Designing a minibinder for a Mesorhizobium FAD-dependent monooxygenase

The surface this binder covers is an exposed strand edge on its target, an FAD-dependent monooxygenase from Mesorhizobium, together with a neighbouring patch of mostly nonpolar side chains. All structures here are models, and every shift in binding comes from prediction, not experiment.

The target sequence is: MLPDTTEVLIIGAGPTGMALSIVLHRAGVDHVLIDKLAQGLQTSRAGVIHAQTLETLEPLGVTQRLSELALKLQNFAIRDRNRALLKLDFSKLPSKHPYLMMLPQNLTEQVFAERIAALGGVIHRMVEAKAVIQDADGARVTGGREWPRETDIGTLCRWCRRHEQPGAQVDRHRVRRRGL

The starting binder, 68 residues long, is: MELEVETDEDWDRLAEMIAEAFEAAGLRPSPENVEANVEAIRALAGGPVYARLEDGNLSLEIVMDDDQ

Modelled complex:
């Protein structure tokens, strides 16, 4: 279930949002990750991961799992009928990852989602932020009927953006008490 | 081993080469993971795919359609 308050709200569980969640989880920062969609990307379009990107991803703890699913290519070329458009040879790259990793994009998202779960995190699917209200105590997010009533209202830190304050801010003191 | 991938049978052989490349790396990919990689390569290709597997090292050359 959604908590009543959090320091950071991440809206969108694509690869960027999931990577941020992993970083925040490892840094001990309280956060909530929501996405309005029921599931992640379902396309099998190829994603290509360079050696430098793999090094950047290592602190997130996903590189081993990506390596288990990804096709490692020593050479990769794309051309039209008459000429090379791209030609990569990784055999001489001074890296501990001297190859190109090719991975369907939906599997990449699955790896990130699995890492979040392993860290004890949750992706709150089918949750849409309808309004963001900022007040003296912070930011507050409301979701329409998709959210259970006891979890309708969360508090955001300032990182999630200031918003025009509608009349609903007159209830901020009740929100802070959770009506518990 | 070298393969020019054009027919459905060639695509099946490419899947076998992909599985062998995973196994050479000490991995045991599921059939679904192999198929996902084949589908991703097929989606990129507008023409022949050339594959080479040498000493567990896979190399690909993909010919794209002009309307990419």
């Amino acid at each position: 279930m959604l908590p009543d308050t959090t320091e950071v709200l991440i809206i969108g569980a694509g690869p960027t949002g999931m990577a941020l969640s992993i970083v925040l989880h490892r840094a001990g920062v309280d956060h909530v990750l929501i996405d309005k969609l029921a599931q992640g990307l379902q396309t099998s379009r190829a994603g290509v991961i360079h050696a430098q990107t793999l090094e950047t991803l290592e602190p997130l703890g996903v590189t081993q799992r990506l390596s288990e699913l990804a096709l490692k290519l020593q050479n990769f070329a794309i051309r039209d009928r008459n000429r090379a458009l791209l030609k990569l040879d990784f055999s001489k790259l001074p890296s501990k990852h001297p190859y190109l990793m090719m991975l369907p994009q939906n599997l990449t998202e699955q790896v990130f989602a699995e890492r979040i779960a392993a860290l004890g995190g949750v992706i709150h699917r089918m949750v849409e932020a309808k309004a963001v209200i900022q007040d003296a105590d912070g930011a507050r997010v409301t979701g329409g009927r998709e959210w259970p009533r006891e979890t309708d209202i969360g508090t955001l830190c300032r990182w999630c953006r200031r918003h025009e304050q509608p009349g609903a801010q007159v209830d901020r003191h009740r929100v802070r008490r959770r009506g518990l | 081993m070298e393969l020019e991938v054009e027919t459905d049978e060639d695509w099946d052989r490419l899947a076998e080469m992909i599985a062998e490349a995973f196994e050479a790396a000490g991995l045991r990919p599921s059939p679904e993971n192999v198929e996902a990689n084949v589908e991703a390569i097929r989606a990129l290709a507008g023409g022949p795919v050339y594959a080479r597997l040498e000493d567990g090292n896979l190399s690909l050359e993909i010919v794209m359609d002009d309307d990419q």

The binder's third strand pairs with the target's backbone from Gln74 to Arg79, while its two helices rest against the target's Leu69, Leu71 and Pro104. Each round alters the incumbent, the best binder so far, and is compared with it.

1. What happens with Phe22→Met in the binder's first helix and Leu27→Ser in the following loop? Predicted binding is essentially unchanged, and the incumbent stays. Phe22 lies against the target's Leu69, Ala70 and Leu71, whereas methionine keeps only Leu71. Serine trades leucine's contact with the target's Glu68 for hydrogen bonds to the backbone of Ser67 and Ala70. Elsewhere, binder Ile41 reaches the target's Met102, but binder Leu58 and Ser59 lose hydrogen bonds. Gains and losses may roughly cancel.

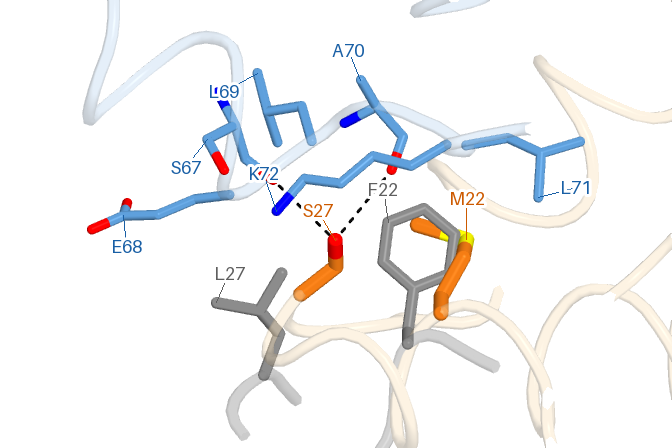
Phe22→Met and Leu27→Ser beside target residues Ser67 to Lys72, with old side chains in gray, new ones in orange and the target in blue. In every panel, a dashed line is a polar contact in that particular model; some don't hold up in repeat predictions, and the text doesn't count them.

2. How do Leu60→Arg and Glu61→Pro, both in the third strand, fare? The variant underperforms badly in silico, with no reliable bound structure. Leu60 normally touches the target's Leu73 and forms backbone hydrogen bonds with Asn75 and Ala77, while Glu61 makes a salt bridge to the target's Arg79. Arginine brings charge to a nonpolar contact, and proline removes the salt bridge and fits strands poorly. Either could be responsible.

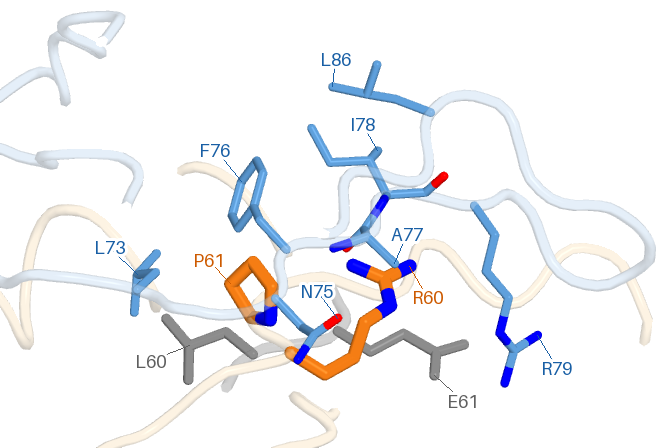
Leu60→Arg and Glu61→Pro, laid onto the earlier design's pose, near the target's Leu73, Asn75, Ala77 and Arg79.

3. What does Ala36→Val do in the second helix? Predicted binding is reduced. Alanine sits against the target's Pro104; valine keeps that contact and adds Leu107, and binder Ile41 reaches the target's Met102. These additions do not explain the loss. Perhaps the site is tight, or the helix suffers from valine's branching next to the backbone.

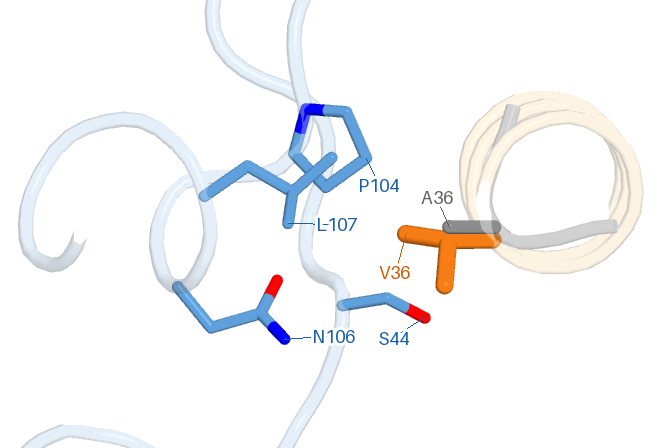
Ala36→Val near the target's Pro104 and Leu107.

4. What follows from Asn37→Val in the second helix with Met64→Tyr in the third strand? This design is expected to be a much weaker binder, and it cannot be placed on the target with confidence. In the incumbent, Asn37 only grazes the target's Leu69, Leu71, Met102 and Pro104, while Met64 lies against Ile78 and hydrogen-bonds to Arg79 through the backbone. A rigid ring may fit worse than flexible methionine, or the helix may need its small polar residue.

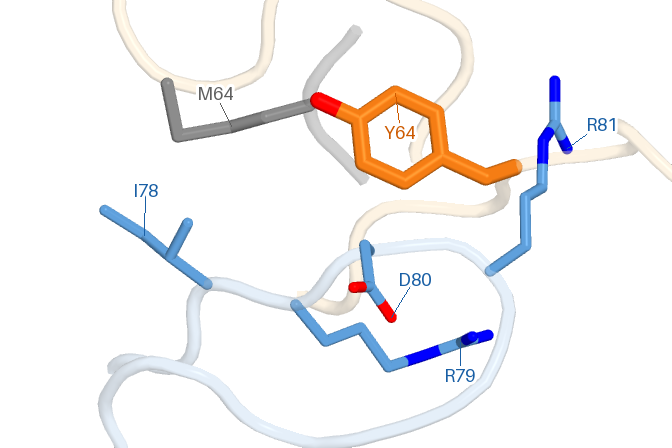
Met64→Tyr, laid onto the earlier design's pose, near target residues Ile78 to Arg81.

5. How does the binder respond to Ala36→Trp in the second helix and Tyr50→Gln in the second strand? It underperforms in silico, and its position on the target becomes uncertain. Tryptophan is far larger than the alanine that meets the target's Pro104, and Tyr50 had only brushed the target's Arg79. Crowding at position 36 would agree with the valine result, although losing the tyrosine could also matter.

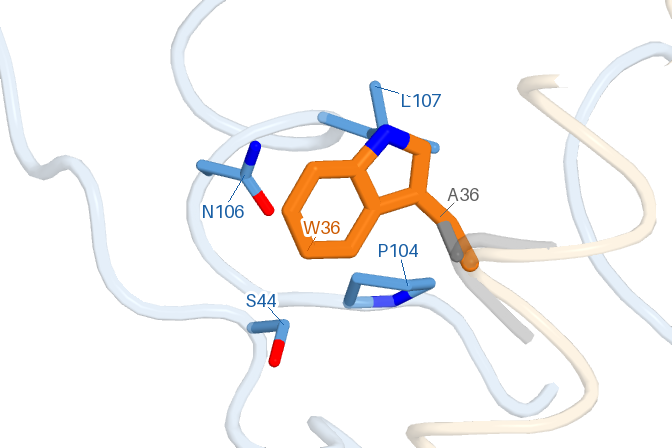
Ala36→Trp, laid onto the earlier design's pose, near the target's Pro104 and Leu107.

6. What comes of Asn37→Asp in the second helix and Leu58→Arg in the third strand? Predicted binding is sharply reduced, and no dependable complex emerges. Leu58 had nestled against the target's Leu71 and Leu73, with a backbone hydrogen bond to Gln74, and Asn37 also borders the target's Leu71. Both changes put charge beside nonpolar side chains, where giving up contact with water is probably costly.

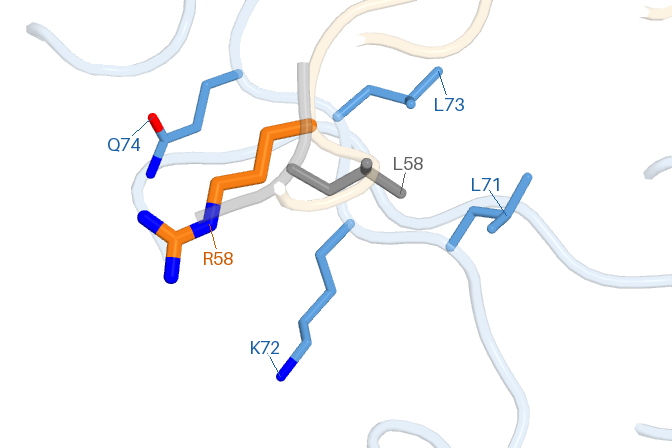
Leu58→Arg beside target residues Leu71 to Gln74.

7. Does Pro48→Val, in a binder loop, alter the prediction? The variant performs about as well as the incumbent in silico and is not kept. Neither residue makes lasting contact with the target, which probably explains the tolerance. A new contact between binder Leu44 and the target's Phe76 brings no evident benefit.

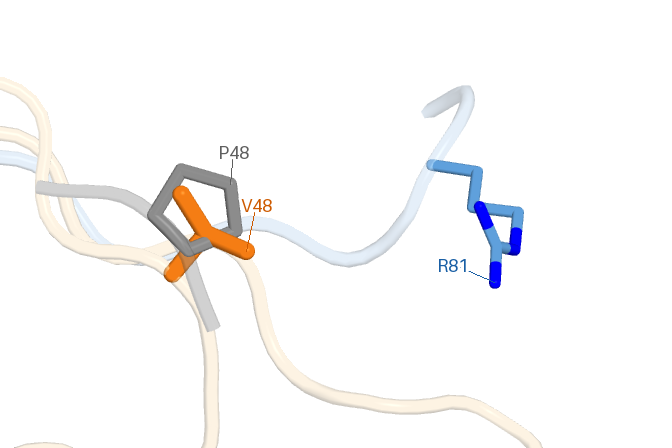
Pro48→Val, with the target's Arg81.

8. What is the effect of Leu27→His in the loop between the helices and Asn37→Met in the second helix? The result is expected to be a weaker binder. Histidine retains the contact with the target's Glu68 and adds a hydrogen bond to the backbone of Ser67. Methionine presses against the target's Leu71, Met102, Leu103 and Pro104, far more closely than asparagine did. The contacts leave the decline unexplained, and a fuller interface need not score as a better one.

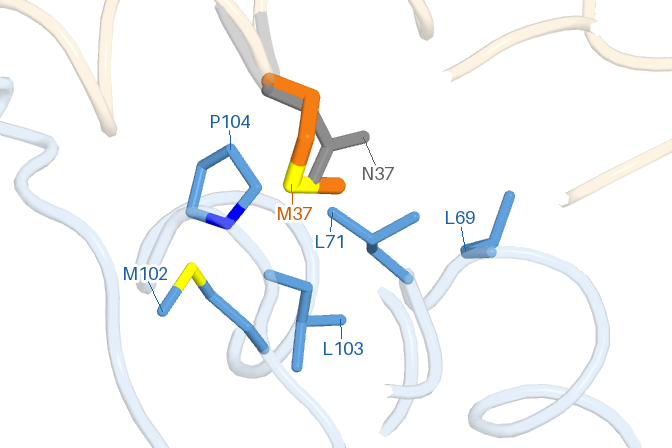
Asn37→Met, with the old binder laid onto the new pose, near the target's Leu71, Met102 and Pro104.

9. Where does Ile62→Val, in the third strand, leave the design? Predicted binding is about the same, so the incumbent stands. Valine preserves the backbone hydrogen bonds to the target's Ala77 and Arg79 but no longer reaches Phe76, which binder Leu44 and Leu60 now touch instead. Both side chains suit a strand, and the neighbours appear to cover for the shorter one.

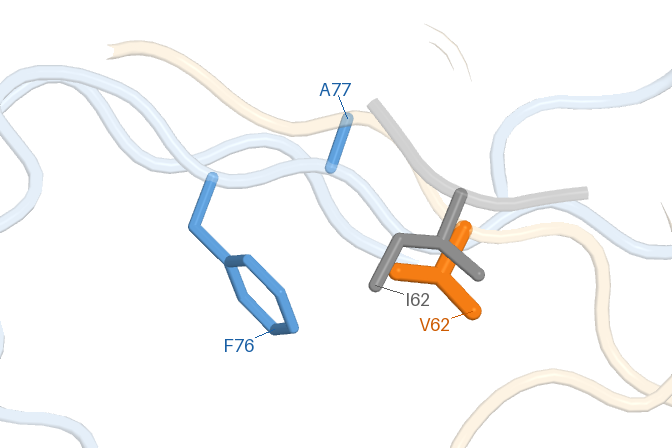
Ile62→Val beside the target's Phe76 and Ala77.

10. How do Glu20→Ala in the first helix and Asn33→Val in the second compare? The pair outperforms the incumbent in silico and is carried forward. Position 20 has no persistent target contact before or after. Asn33 had only skimmed the target's Leu69 and Leu107, whereas valine settles against Leu69. That nonpolar match is a plausible cause, but alanine may also help by favoring the helix, and neither change is tested alone.

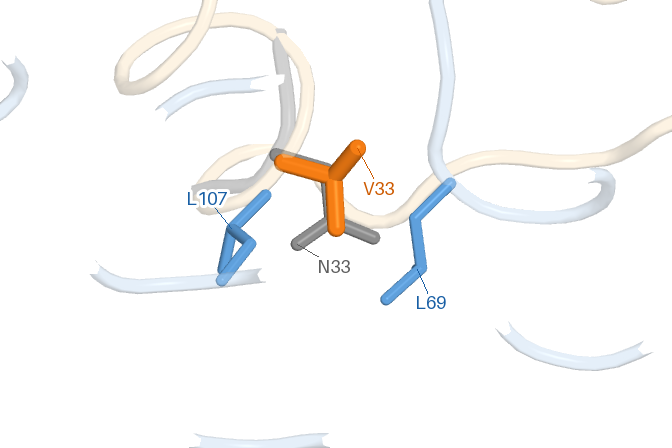
Asn33→Val near the target's Leu69 and Leu107.

11. What happens with Val33→Phe in the second helix and Glu61→Gln in the third strand? Predicted binding is greatly reduced, leaving no trustworthy bound arrangement. Phenylalanine may be too bulky for the spot where valine meets the target's Leu69. Glutamine resembles glutamate in shape but lacks the charge for the salt bridge to the target's Arg79. Both variants lacking Glu61 fare badly, though each carries a second change.

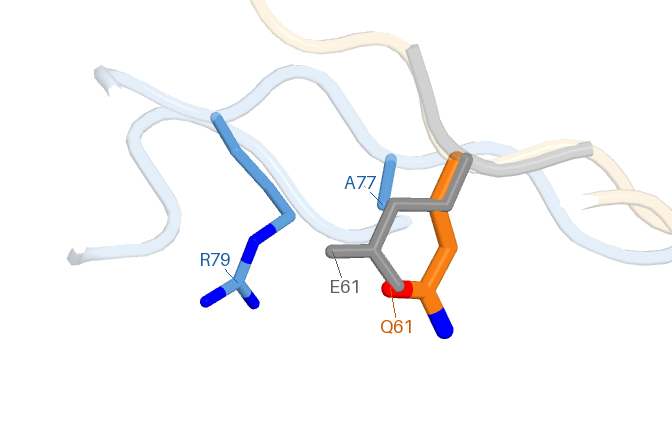
Glu61→Gln beside the target's Ala77 and Arg79.

12. What do Phe22→Gln in the first helix and Ala40→Leu in the second produce? The variant underperforms in silico. Glutamine gives up phenylalanine's hold on the target's Leu69, Ala70 and Leu71. Leucine adds the target's Met102 and Leu103 to alanine's contacts with Ala46 and Pro104, but loses a backbone hydrogen bond to the target's Ser44, and binder Asn37 leaves Pro104. Since methionine was tolerated at position 22 in round 1, lost nonpolar contact is a reasonable suspect, as is crowding at position 40.

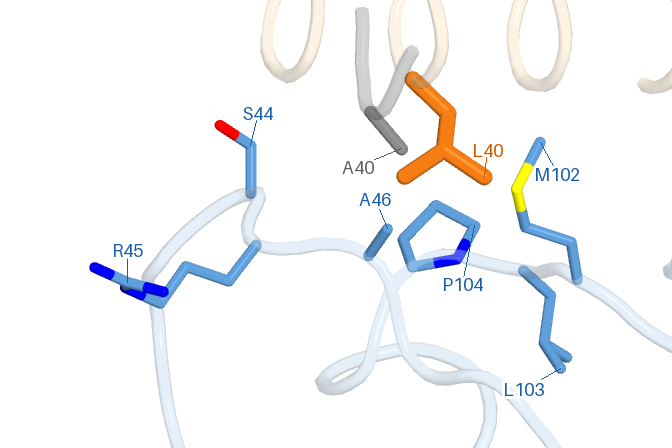
Ala40→Leu among target residues Ser44 to Ala46 and Met102 to Pro104.

13. How does Phe22→Tyr in the first helix fare alongside Leu58→Arg in the third strand? A far weaker binder is expected, with no convincing placement on the target. Both original side chains touch the target's Leu71, so a hydroxyl and a charge enter the same nonpolar cluster. The arginine recurs from round 6, with a similar result, making it the likelier cause. Tyrosine's own effect remains unknown.

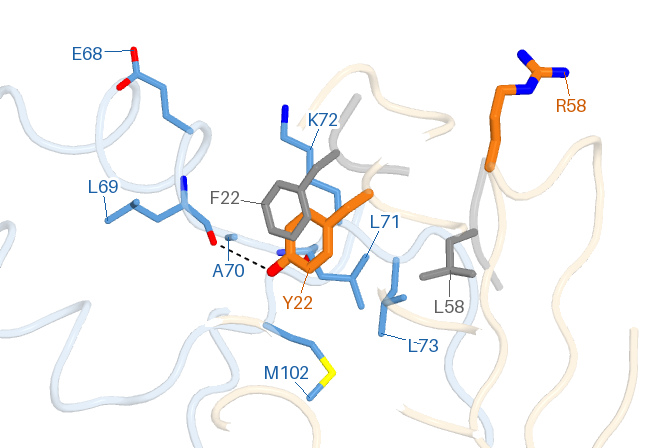
Phe22→Tyr and Leu58→Arg near the target's Leu69, Ala70, Leu71 and Leu73.

14. What does Ala25→Arg do in the first helix? Predicted binding is improved, and this becomes the incumbent. Alanine made no regular contact, but arginine extends to hydrogen-bond with the backbone of the target's Ser67 and Ala70 and lies along Lys72. Binder Ile41 and Ala43 also gain contacts, with the target's Met102 and Ser44 respectively. This lone change earns the credit, probably because its long side chain can offer hydrogen bonds to exposed backbone carbonyls at the rim.

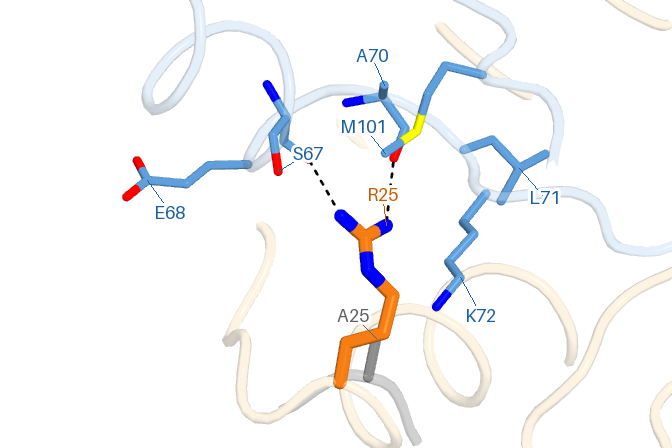
Ala25→Arg near the target's Ser67, Ala70 and Lys72.

15. What is the effect of Ile41→Val in the second helix? Predicted binding is effectively unchanged, and isoleucine stays. Both residues touch the target's Met102, so the extra methyl group seems to contribute little.

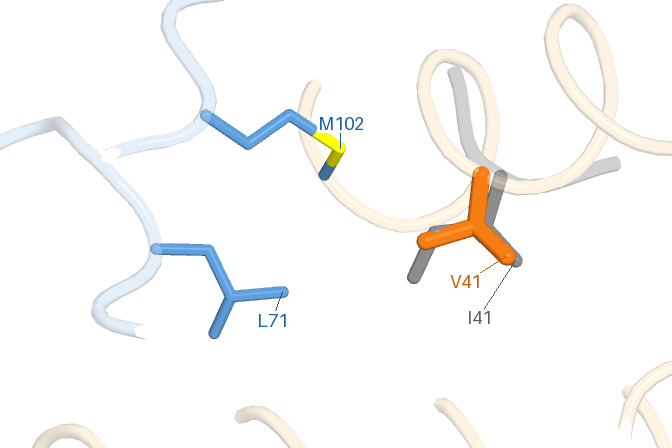
Ile41→Val near the target's Leu71 and Met102.

16. What follows from Val33→Pro in the second helix and Ser59→Arg in the third strand? The design underperforms by a wide margin in silico. Proline still touches the target's Leu69, and arginine, like serine, contacts and hydrogen-bonds to the target's Asn75. However, binder Ile41, Ala43 and Asn57 lose their contacts with the target's Met102, Ser44 and Gln74, and binder Arg25 comes near the like charge of the target's Lys72. Proline may disturb the helix, or arginine may shift the strand, but the two cannot be separated.

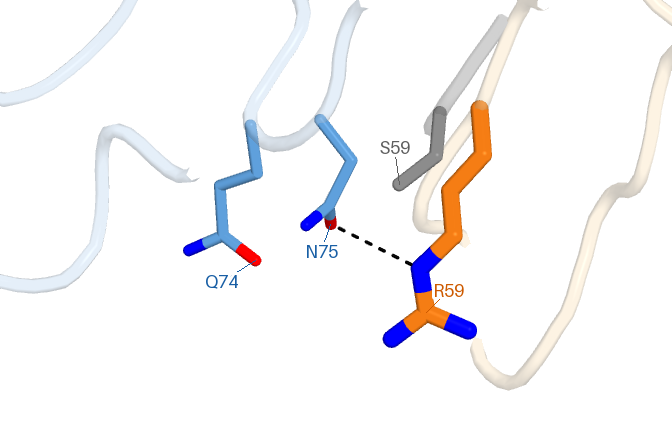
Ser59→Arg beside the target's Gln74 and Asn75.

17. How do Ile18→Val in the first helix and Leu44→Ala in the second turn out? This design is expected to be a stronger binder and replaces the incumbent. Valine keeps the contact with the target's Leu71, and binder position 44 still only grazes the target's Ala46. Binder Arg25 gains another hydrogen bond to the target's Ser67, though it sits near positively charged Lys72. Binder Ala36 leaves the target's Pro104 and Leu107, and binder Asn37 leaves Pro104. Smaller side chains may let the helices settle differently, but the contacts give no clear explanation.

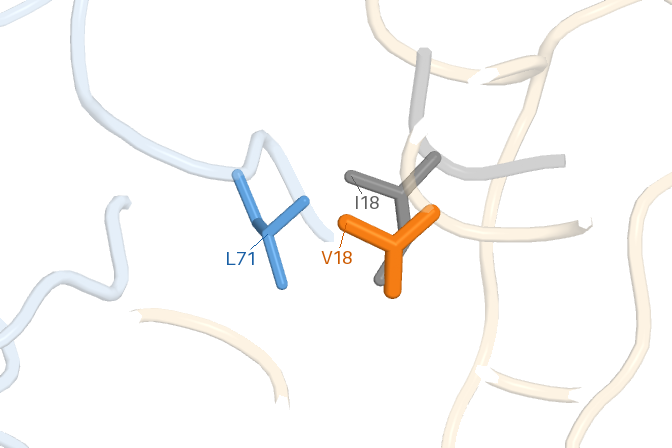
Ile18→Val beside the target's Leu71.

The best design overall comes from round 17 and carries Ile18→Val, Glu20→Ala, Ala25→Arg, Asn33→Val and Leu44→Ala. It far outperforms the starting binder in silico, and its interface is modelled with confidence.

Its sequence is: MELEVETDEDWDRLAEMVAAAFEARGLRPSPEVVEANVEAIRAAAGGPVYARLEDGNLSLEIVMDDDQ

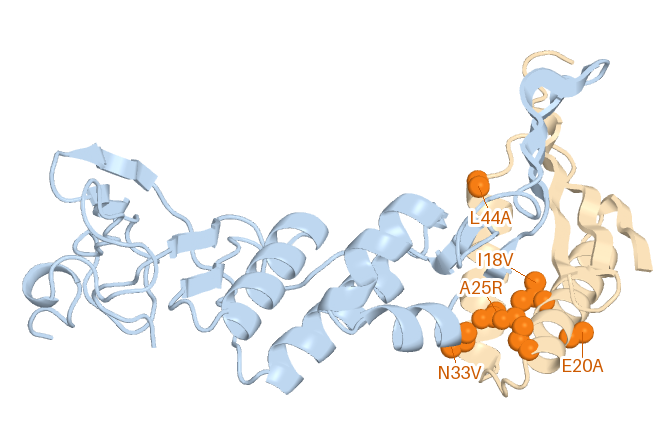
The final complex, with the target pale blue, the binder pale orange and side chains that differ from the start as orange spheres.

For this target, the predictions favor a binder strand that pairs with the backbone from Gln74 to Arg79. Along it, binder Leu58 and Leu60 cover the target's Leu71 and Leu73, Glu61 complements the target's Arg79, and Met64 meets the target's Ile78. Isoleucine or valine serves at position 62.

In the binder's helices, the models favor nonpolar residues at 18 and 22 against the target's Leu71, valine at 33 against its Leu69, and arginine at 25 to reach the backbone of its Ser67 and Ala70. Alanine appears to suit positions 36 and 40. Asparagine is worth keeping at 37, where it hydrogen-bonds to the backbone of the target's Leu69 in the final model.

The predictions argue against charge in the nonpolar cluster, loss of the acid at binder position 61, proline in the contacting strand or helix, and extra bulk facing the target's Pro104. Most of these cautions rest on paired changes, so they apply less certainly to any single residue.